The target is an HMA domain-containing protein from Archaeoglobales: MKVRLELSGLSCGGCIGVVKATLENAGAKVEKITLKEVEIEIEGDVEKYLKAIKEVGYDAKLKGKS

The starting binder is an antibody Fv, its heavy (HC) and light (LC) chains each numbered sequentially: VH: EVQLVESGGGLVQPGGSLRLSCAASGFTVSDYVMHWVRQAPGKGLEWVAYILTVVGITYYADSVKGRFTISADTSKNTAYLQMNSLRAEDTAVYYCARALGPKGHNPGIFAYWGQGTLVTVSS VL: DIQMTQSPSSLSASVGDRVTITCRASQSIGNDLAWYQQKPGKAPKLLIYSASTLQSGVPSRFSGSRSGTDFTLTISSLQPEDFATYYCQQSYDSRGLTFGQGTKVEIK

Predicted structure:
């Protein structure tokens, strides 16, 4: 399923790269990402991905599902 | 007093292997992105490898993919570059560098550098 | 890969001169550009990051600016210790960080 996460704490393109790689390592397919938002295709619980983003120094919250 | 000290450079034949070490002090290597950047004699800078150990992220320049492996040992506070299948064009001074910010913040900004270690690949 | 093109490749200048070095990115990189100084036999030193933010301990005669994909390093009044090679580097794509070719600043 596709979910959108609101991102906070990102200030650069390199930061986007870390978030993308973190989500991919956790098993998500990253569809699009900006400093403020990421859209991912996942299986299972979104909390796994929110926790992974926090571990690299950022914050995220669920914005919507589709 | 952030310090980075590279070691393990030397003369090696084509096809050979070397392991470079980057001993860190003044910070914990797992808290930052660590990089290797090289400079061939008389040439510019080339980024080589990137590690963020807290989440196991690694990246490599295309010129070294499949031949070089970056790693870190948190207990020794040391980053490593394992270089296999060495070629003449790998001849360079190899610098260890630490990112500006902790974790994923400013991960591609090389704020602190070691003095470098020379690797010469020659017959 | 994002190509970074510096100009000029070298320049000669006198102490007190205003020096300008430019760097062009092959695509939009926002403000994700750093400048480094390197003296012979030494490691590079970070001068500026995020296009215009001065690193701690770097003299205020150094400044950086951006116009689109064009970036400029300016030394307002060149000092004897500023004779070095300068590199720009994009920090936008962490999967392929790239440097400009370098600009050597020599004494006239």
């Amino acid at each position: 399923m596709k979910v959108r996460l609101e991102l906070s704490g990102l200030s650069c393109g390199g930061c986007i790269g870390v978030v993308k790689a973190t989500l991919e390592n956790a098993g998500a397919k990253v569809e699009k990402i900006t400093l403020k938002e990421v859209e991912i295709e996942i299986e299972g619980d979104v909390e796994k991905y929110l926790k992974a983003i926090k571990e690299v120094g950022y914050d995220a919250k669920l914005k919507g599902k589709s | 007093e952030v310090q980075l000290v590279e070691s393990g450079g030397g003369l090696v034949q084509p096809g050979g292997s070397l392991r470079l070490s980057c001993a860190a002090s003044g910070f914990t290597v797992s808290d930052y992105v660590m990089h290797w950047v090289r400079q061939a004699p008389g040439k510019g800078l080339e980024w080589v490898a990137y590690i963020l150990t807290v989440v196991g992220i690694t990246y490599y320049a295309d010129s070294v993919k499949g031949r070089f492996t970056i790693s870190a040992d948190t207990s020794k506070n040391t980053a490593y570059l394992q270089m296999n299948s060495l070629r003449a064009e790998d001849t360079a001074v190899y610098y260890c560098a630490r990112a500006l910010g902790p974790k994923g913040h400013n991960p591609g900004i090389f704020a602190y550098w070691g003095q470098g270690t020379l690797v010469t690949v020659s017959s | 890969d994002i190509q970074m093109t510096q100009s000029p490749s070298s320049l000669s200048a006198s102490v007190g001169d205003r020096v300008t070095i430019t760097c062009r990115a092959s695509q939009s990189i926002g403000n994700d550009l750093a400048w480094y100084q390197q003296k012979p036999g030494k490691a590079p030193k970070l001068l500026i990051y995020s296009a215009s933010t001065l690193q701690s301990g770097v003299p205020s005669r150094f400044s950086g600016s951006r116009s689109g994909t064009d970036f400029t390093l300016t030394i307002s009044s060149l000092q004897p210790e500023d004779f070095a090679t300068y590199y720009c580097q994009q920090s936008y794509d962490s999967r392929g960080l790239t440097f400009g070719q370098g600009t050597k600043v020599e004494i006239k």

Every structure and binding effect here is predicted by computer, not measured.

Problem: Does changing HC glycine 104 to proline and LC aspartate 32 to glutamine give better affinity than the starting template has?

Solution: No, far poorer predicted affinity. The HC Gly104 backbone hydrogen-bonds to target Val56 and Tyr58, while LC Asp32 meets target Cys12 and Gly13. The mutant cannot be placed reliably. Proline restricts the backbone and lacks an amide hydrogen, which may disrupt the loop, though either change could be responsible.

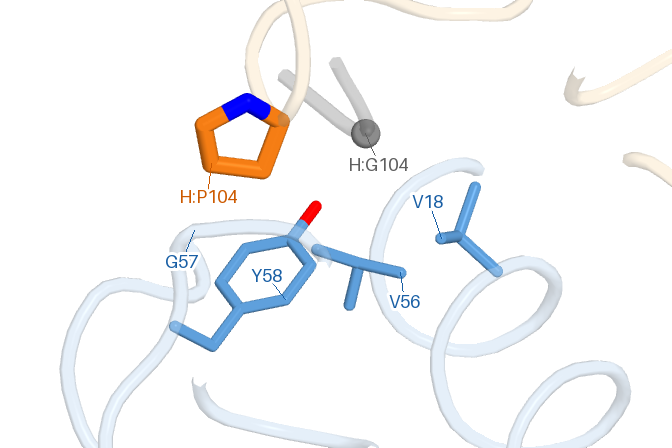
HC glycine 104 to proline, old residue gray and new orange, with target Val56, Gly57 and Tyr58 in blue. Only one of the repeated predictions is pictured each time, with dashes for its possible hydrogen bonds; the text follows the consensus of the predictions, so the two can differ.

Problem: If you change HC proline 107 to leucine and LC arginine 95 to isoleucine, what do you anticipate?

Solution: Essentially no change in predicted binding, so the template stays. HC Pro107 rests against target Gly14 and Val18, whereas leucine only grazes Val18 and Tyr58. LC Ile95 gives up a salt bridge to target Glu24 but removes a positive charge near target Lys20, so losses and gains may cancel.

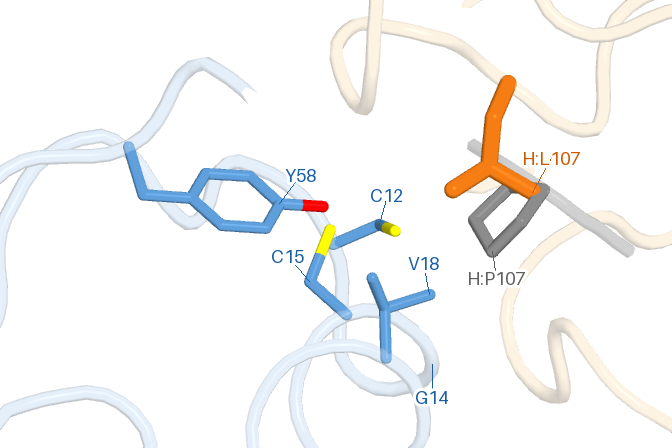
HC proline 107 to leucine, with target Gly14, Val18 and Tyr58.

Problem: Would the binder bind better or worse after changing HC valine 54 to leucine, glycine 56 to serine and threonine 58 to isoleucine?

Solution: Better, by prediction, and this becomes the template. The longer HC Leu54 lies against target Glu55, which valine only brushes. HC position 56 still skims target Asn25, and 58 makes no lasting contact. Leucine's reach is a plausible cause, though it is not tested alone.

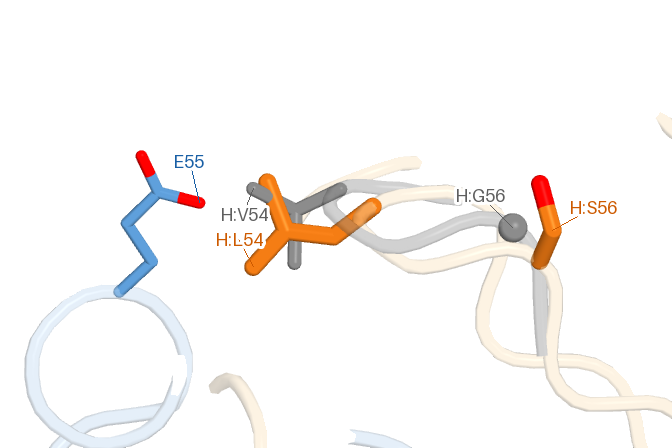
HC valine 54 to leucine and glycine 56 to serine, with target Glu55.

Problem: Does changing HC tyrosine 50 to valine and leucine 54 to threonine improve on the template's affinity?

Solution: No, computed affinity is poorer. HC Val50 loses tyrosine's light touch on target Val18, and HC Thr54 hardly reaches target Glu55. Both side chains shrink, and new contacts elsewhere with target Ala21 and Thr22 apparently do not compensate.

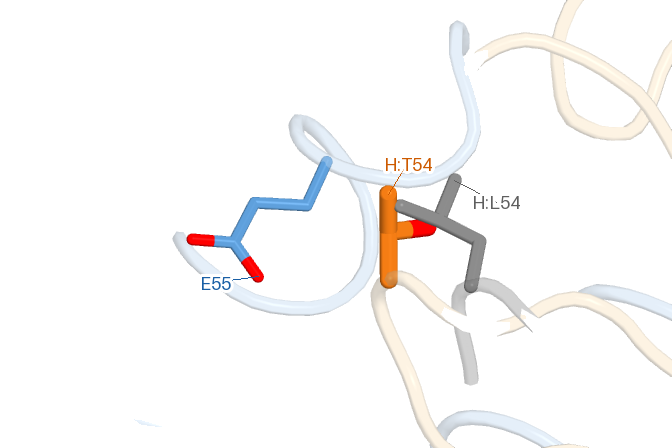
HC leucine 54 to threonine, with target Glu55.

Problem: What do you expect from changing LC serine 94 to glycine and arginine 95 to lysine?

Solution: A predicted improvement, and both changes join the template. LC Gly94 drops a faint contact with target Gly14. LC Lys95 sits near the like charge of target Lys20, as does the template's arginine, whose salt bridge is already gone. These contacts do not explain the gain.

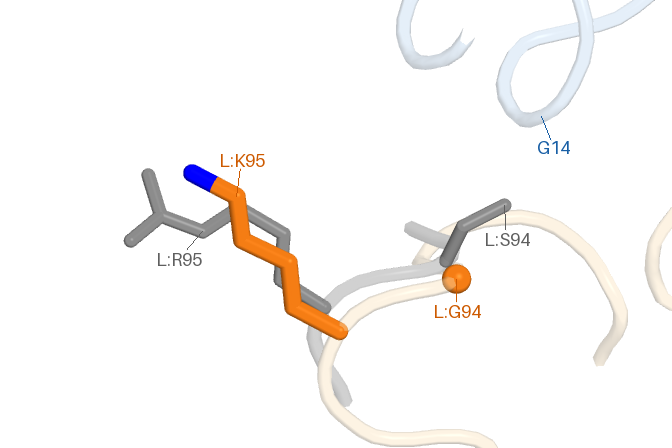
LC serine 94 to glycine and arginine 95 to lysine, with target Gly14.

Problem: Is binding better or worse after changing HC isoleucine 57 to leucine and histidine 105 to asparagine?

Solution: Far worse, as modelled. HC Leu57 keeps isoleucine's contacts with target Val18 and Ala21. HC His105, however, hydrogen-bonds to the target Gly57 backbone and lies against Gly57 and Tyr58, while the smaller asparagine merely grazes Tyr58. That seems the likelier cause, although HC Leu54 also loses its packing against target Glu55.

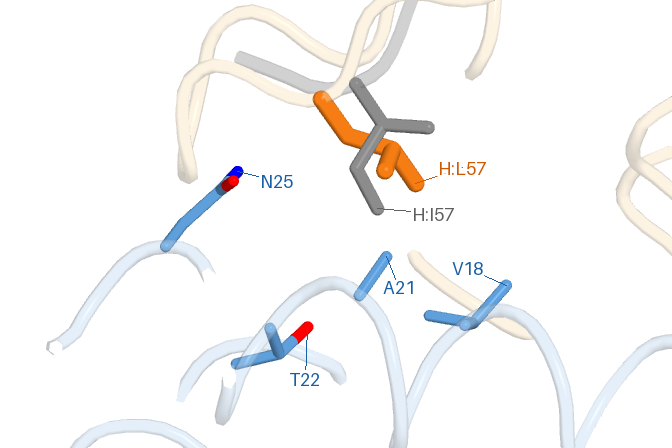
HC isoleucine 57 to leucine, with target Val18 and Ala21.

Problem: Does affinity rise on changing HC tyrosine 50 to arginine and glycine 104 to threonine?

Solution: No, predicted affinity falls sharply, and no dependable complex emerges. Threonine may crowd the spot where HC Gly104 brings its backbone up to target Val56 and Tyr58. Arginine could also be costly, since it would put a charge near the hydrophobic target Val18.

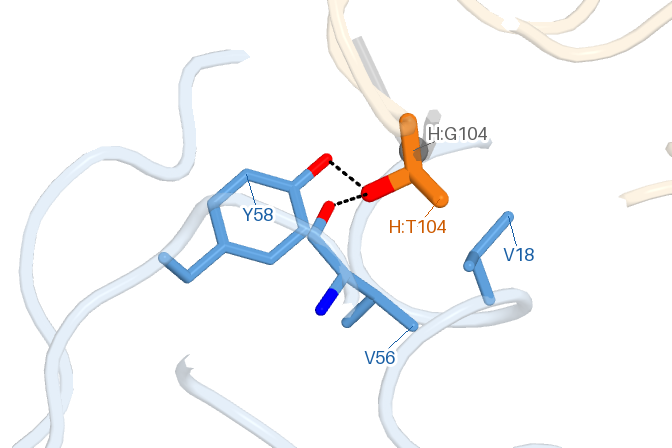
HC glycine 104 to threonine, with target Val18, Val56 and Tyr58.

Problem: If you change HC serine 56 to glycine and histidine 105 to lysine, what happens to binding?

Solution: Essentially nothing is predicted to change, and the template stays. HC position 56 bonds to target Asn25 through its backbone, which glycine also supplies. HC Lys105 reproduces histidine's hydrogen bond and packing at target Gly57 and Tyr58, probably because it combines sufficient length with a hydrogen-bond donor.

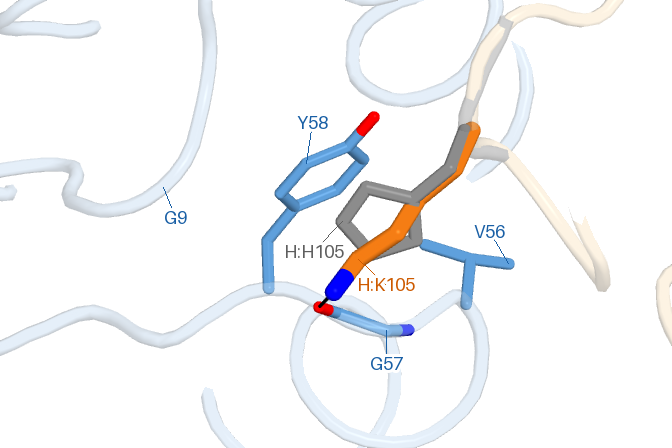
HC histidine 105 to lysine, with target Gly57 and Tyr58.

Problem: Would changing HC leucine 54 to valine and proline 107 to lysine strengthen or weaken binding?

Solution: The prediction is much weaker binding, with no trustworthy placement. Valine at HC 54 is compatible with the starting complex, so suspicion falls on HC Lys107. It replaces a compact, rigid ring against target Gly14 and Val18 with a flexible, charged chain, whereas nonpolar leucine appears tolerated.

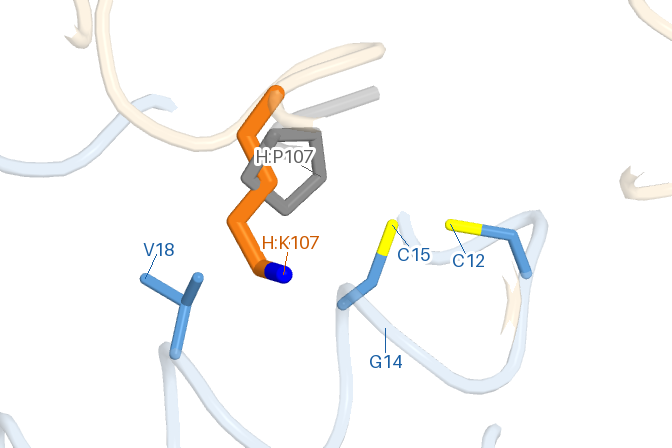
HC proline 107 to lysine, with target Gly14 and Val18.

Problem: Does changing HC lysine 103 to arginine and glycine 104 to leucine give better affinity?

Solution: No, far poorer computed affinity. Both template residues engage target Val56, and the mutant finds no convincing fit. Arginine preserves the charge, while leucine adds bulk where the backbones meet. Proline, threonine and leucine at HC 104 all accompany large losses, suggesting a need for glycine, though each comes with another change.

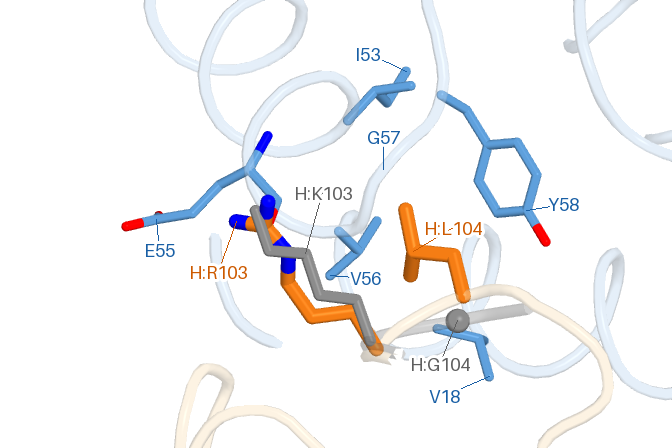
HC lysine 103 to arginine and glycine 104 to leucine, overlaid on the template's pose, with target Val56 and Tyr58.

Problem: What do you anticipate from changing HC leucine 54 to valine, HC isoleucine 57 to leucine and LC tyrosine 92 to tryptophan?

Solution: A decline in predicted binding. HC Val54 scarcely reaches target Glu55, while HC Leu57 retains its partners. LC Trp92 still leans on target Gly13 but loses the backbone hydrogen bond to Gly14, perhaps because the larger ring shifts the loop. The effects cannot be separated.

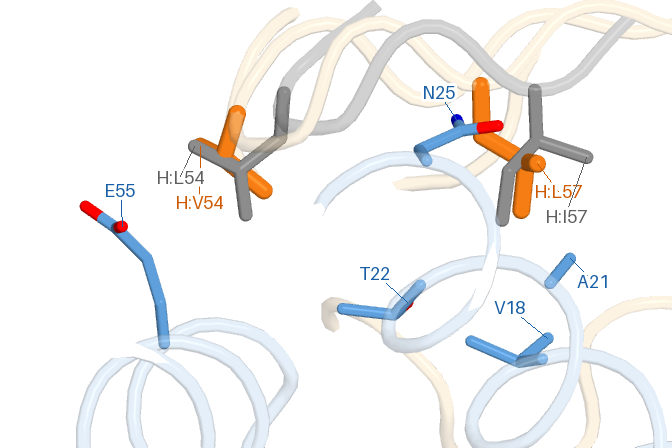
HC leucine 54 to valine and isoleucine 57 to leucine, with target Val18, Ala21 and Glu55.

Problem: Is binding better or worse after changing HC leucine 54 to valine, histidine 105 to alanine and asparagine 106 to glycine?

Solution: Far worse, by prediction. HC Ala105 has neither the reach nor the side-chain donor to hold target Gly57 and Tyr58, and HC Val54 leaves target Glu55. HC Gly106 only trades marginal contacts, target Cys15 for Cys12 and Gly13. As with asparagine, losing histidine's contacts probably matters.

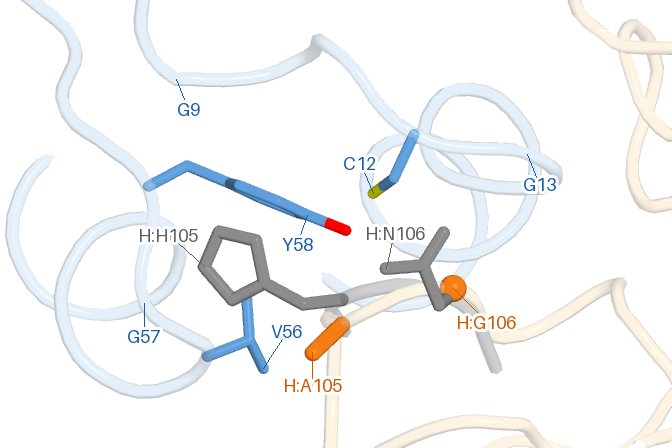
HC histidine 105 to alanine and asparagine 106 to glycine, with target Cys12, Gly57 and Tyr58.

Problem: Does changing HC valine 33 to isoleucine and leucine 52 to phenylalanine improve affinity?

Solution: Yes, predicted affinity is better, and this becomes the template. HC Leu52 only brushes target Val18, whereas phenylalanine settles against both Val18 and Val56. HC Ile33 just reaches target Val18, and HC Lys103 gains target Gly57. Covering the hydrophobic valines plausibly outweighs the loosened contact between HC Leu54 and target Glu55.

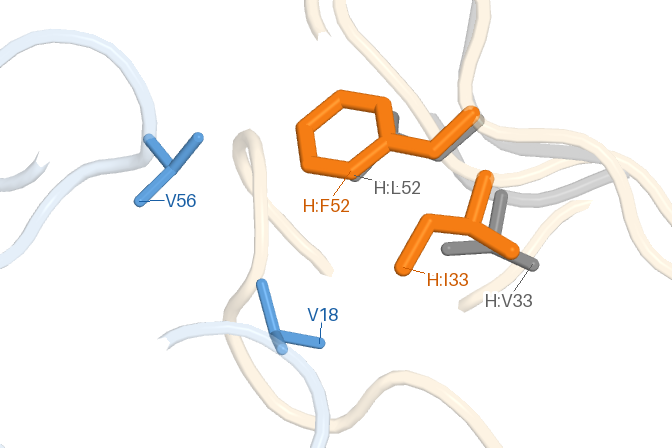
HC valine 33 to isoleucine and leucine 52 to phenylalanine, with target Val18 and Val56.

Problem: If you change HC tyrosine 50 to tryptophan, HC isoleucine 57 to leucine and LC aspartate 32 to glutamate, what follows?

Solution: A decline in modelled binding. The changed HC residues keep their contacts, but the longer LC Glu32 reaches target Ser11 and loses aspartate's hydrogen bond to the Gly13 backbone. Elsewhere, HC contacts with target Val18, Asn25 and Val56 give way to others, so the cost may be distributed.

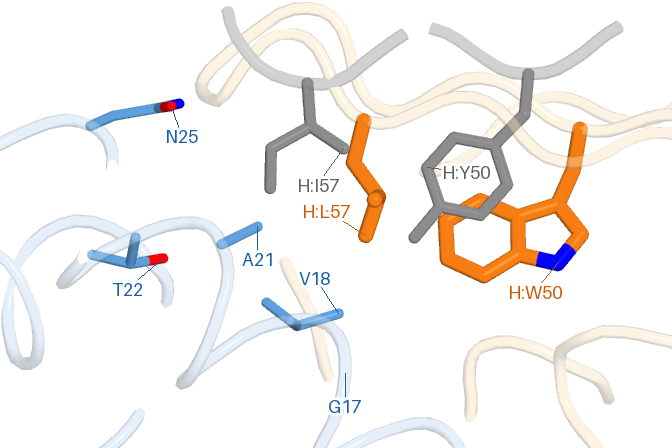
HC tyrosine 50 to tryptophan and isoleucine 57 to leucine, with target Val18 and Ala21.

Problem: Would the binder do better or worse after changing HC phenylalanine 52 to tyrosine and tyrosine 59 to histidine?

Solution: Worse binding is predicted. HC Tyr52 still covers target Val18 and Val56, while HC His59 loses slight contacts with target Gly17 and Ala21. A hydroxyl beside hydrophobic valines may be unfavorable, but the contacts do not settle the cause.

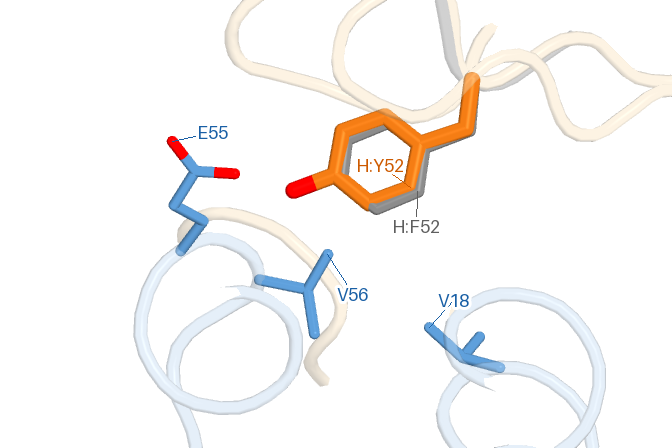
HC phenylalanine 52 to tyrosine, with target Val18 and Val56.

Problem: Does changing LC aspartate 32 to tyrosine and tyrosine 92 to phenylalanine raise affinity?

Solution: No, computed affinity is far poorer. LC Tyr32 touches target Ser11 and Cys12 but, like glutamate, misses the hydrogen bond to Gly13. LC Phe92 keeps its backbone bond to target Gly14 yet no longer rests on Gly13. Together they release that glycine, which may explain the loss.

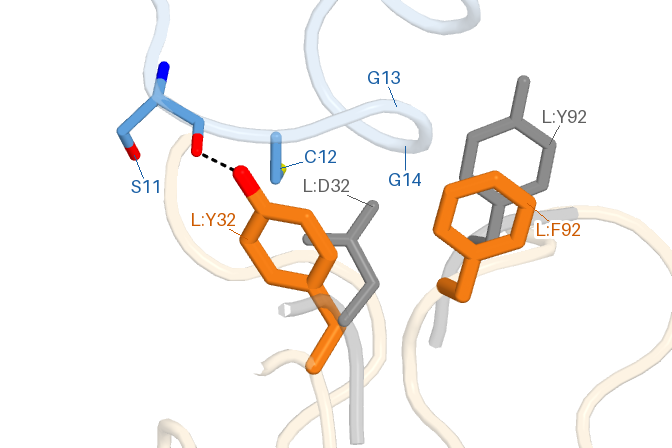
LC aspartate 32 to tyrosine and tyrosine 92 to phenylalanine, with target Ser11 through Gly14.

Problem: What do you expect from changing HC leucine 54 to phenylalanine and lysine 103 to isoleucine?

Solution: A steep predicted decline, with no reliable bound arrangement. HC Lys103 lies along target Val56 and Gly57, a path that shorter, branched isoleucine may be unable to follow. Phenylalanine might also crowd target Glu55, which HC Leu54 only skims.

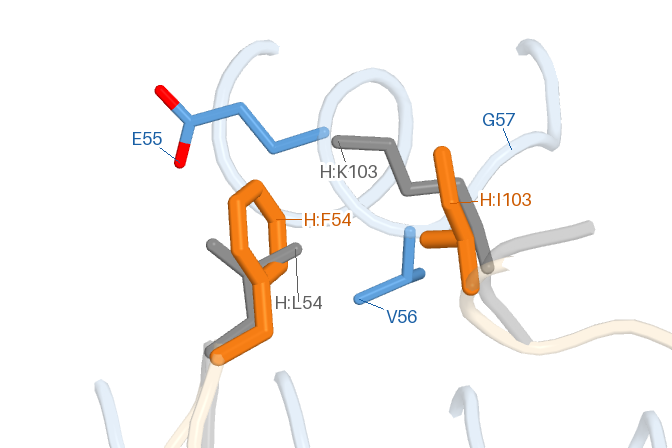
HC leucine 54 to phenylalanine and lysine 103 to isoleucine, with target Glu55, Val56 and Gly57.

The best design carries HC Ile33, Phe52, Leu54, Ser56 and Ile58 with LC Gly94 and Lys95. It is predicted to bind far better than the start, with moderate confidence in its interface.

Its sequence is: VH: EVQLVESGGGLVQPGGSLRLSCAASGFTVSDYIMHWVRQAPGKGLEWVAYIFTLVSIIYYADSVKGRFTISADTSKNTAYLQMNSLRAEDTAVYYCARALGPKGHNPGIFAYWGQGTLVTVSS VL: DIQMTQSPSSLSASVGDRVTITCRASQSIGNDLAWYQQKPGKAPKLLIYSASTLQSGVPSRFSGSRSGTDFTLTISSLQPEDFATYYCQQSYDGKGLTFGQGTKVEIK

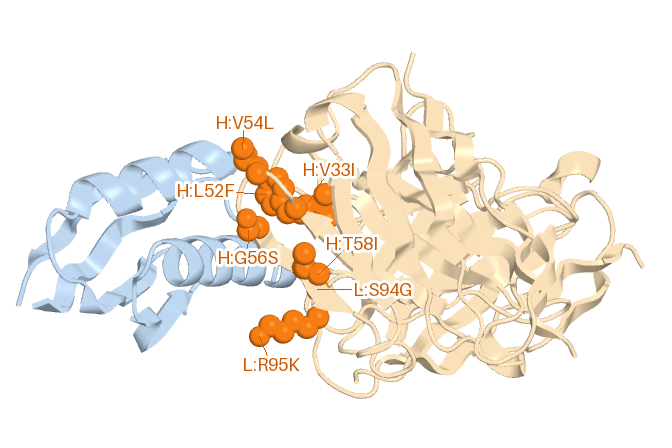
The final complex, target pale blue and binder pale orange, with side chains that differ from the start as orange spheres.

What, then, does this target want? The predictions favor nonpolar cover for target Val18, Ala21 and Val56, supplied by HC Phe52, Val55, Ile57 and Pro107, with backbone bonds from HC 55 and 56 to target Asn25. Along target Val56 to Tyr58, they favor lysine at HC 103, glycine at 104 and a donor with reach, histidine or lysine, at 105. At target Cys12 to Gly14, they favor the short LC Asp32 and aromatic LC Tyr92, both hydrogen-bonding to the target's backbone.

Because the changes come in groups, the cautions are inferences. The predictions argue against replacing HC Gly104, shortening HC 105, putting a charge at HC 107, adding a hydroxyl at HC 52 or enlarging LC 32.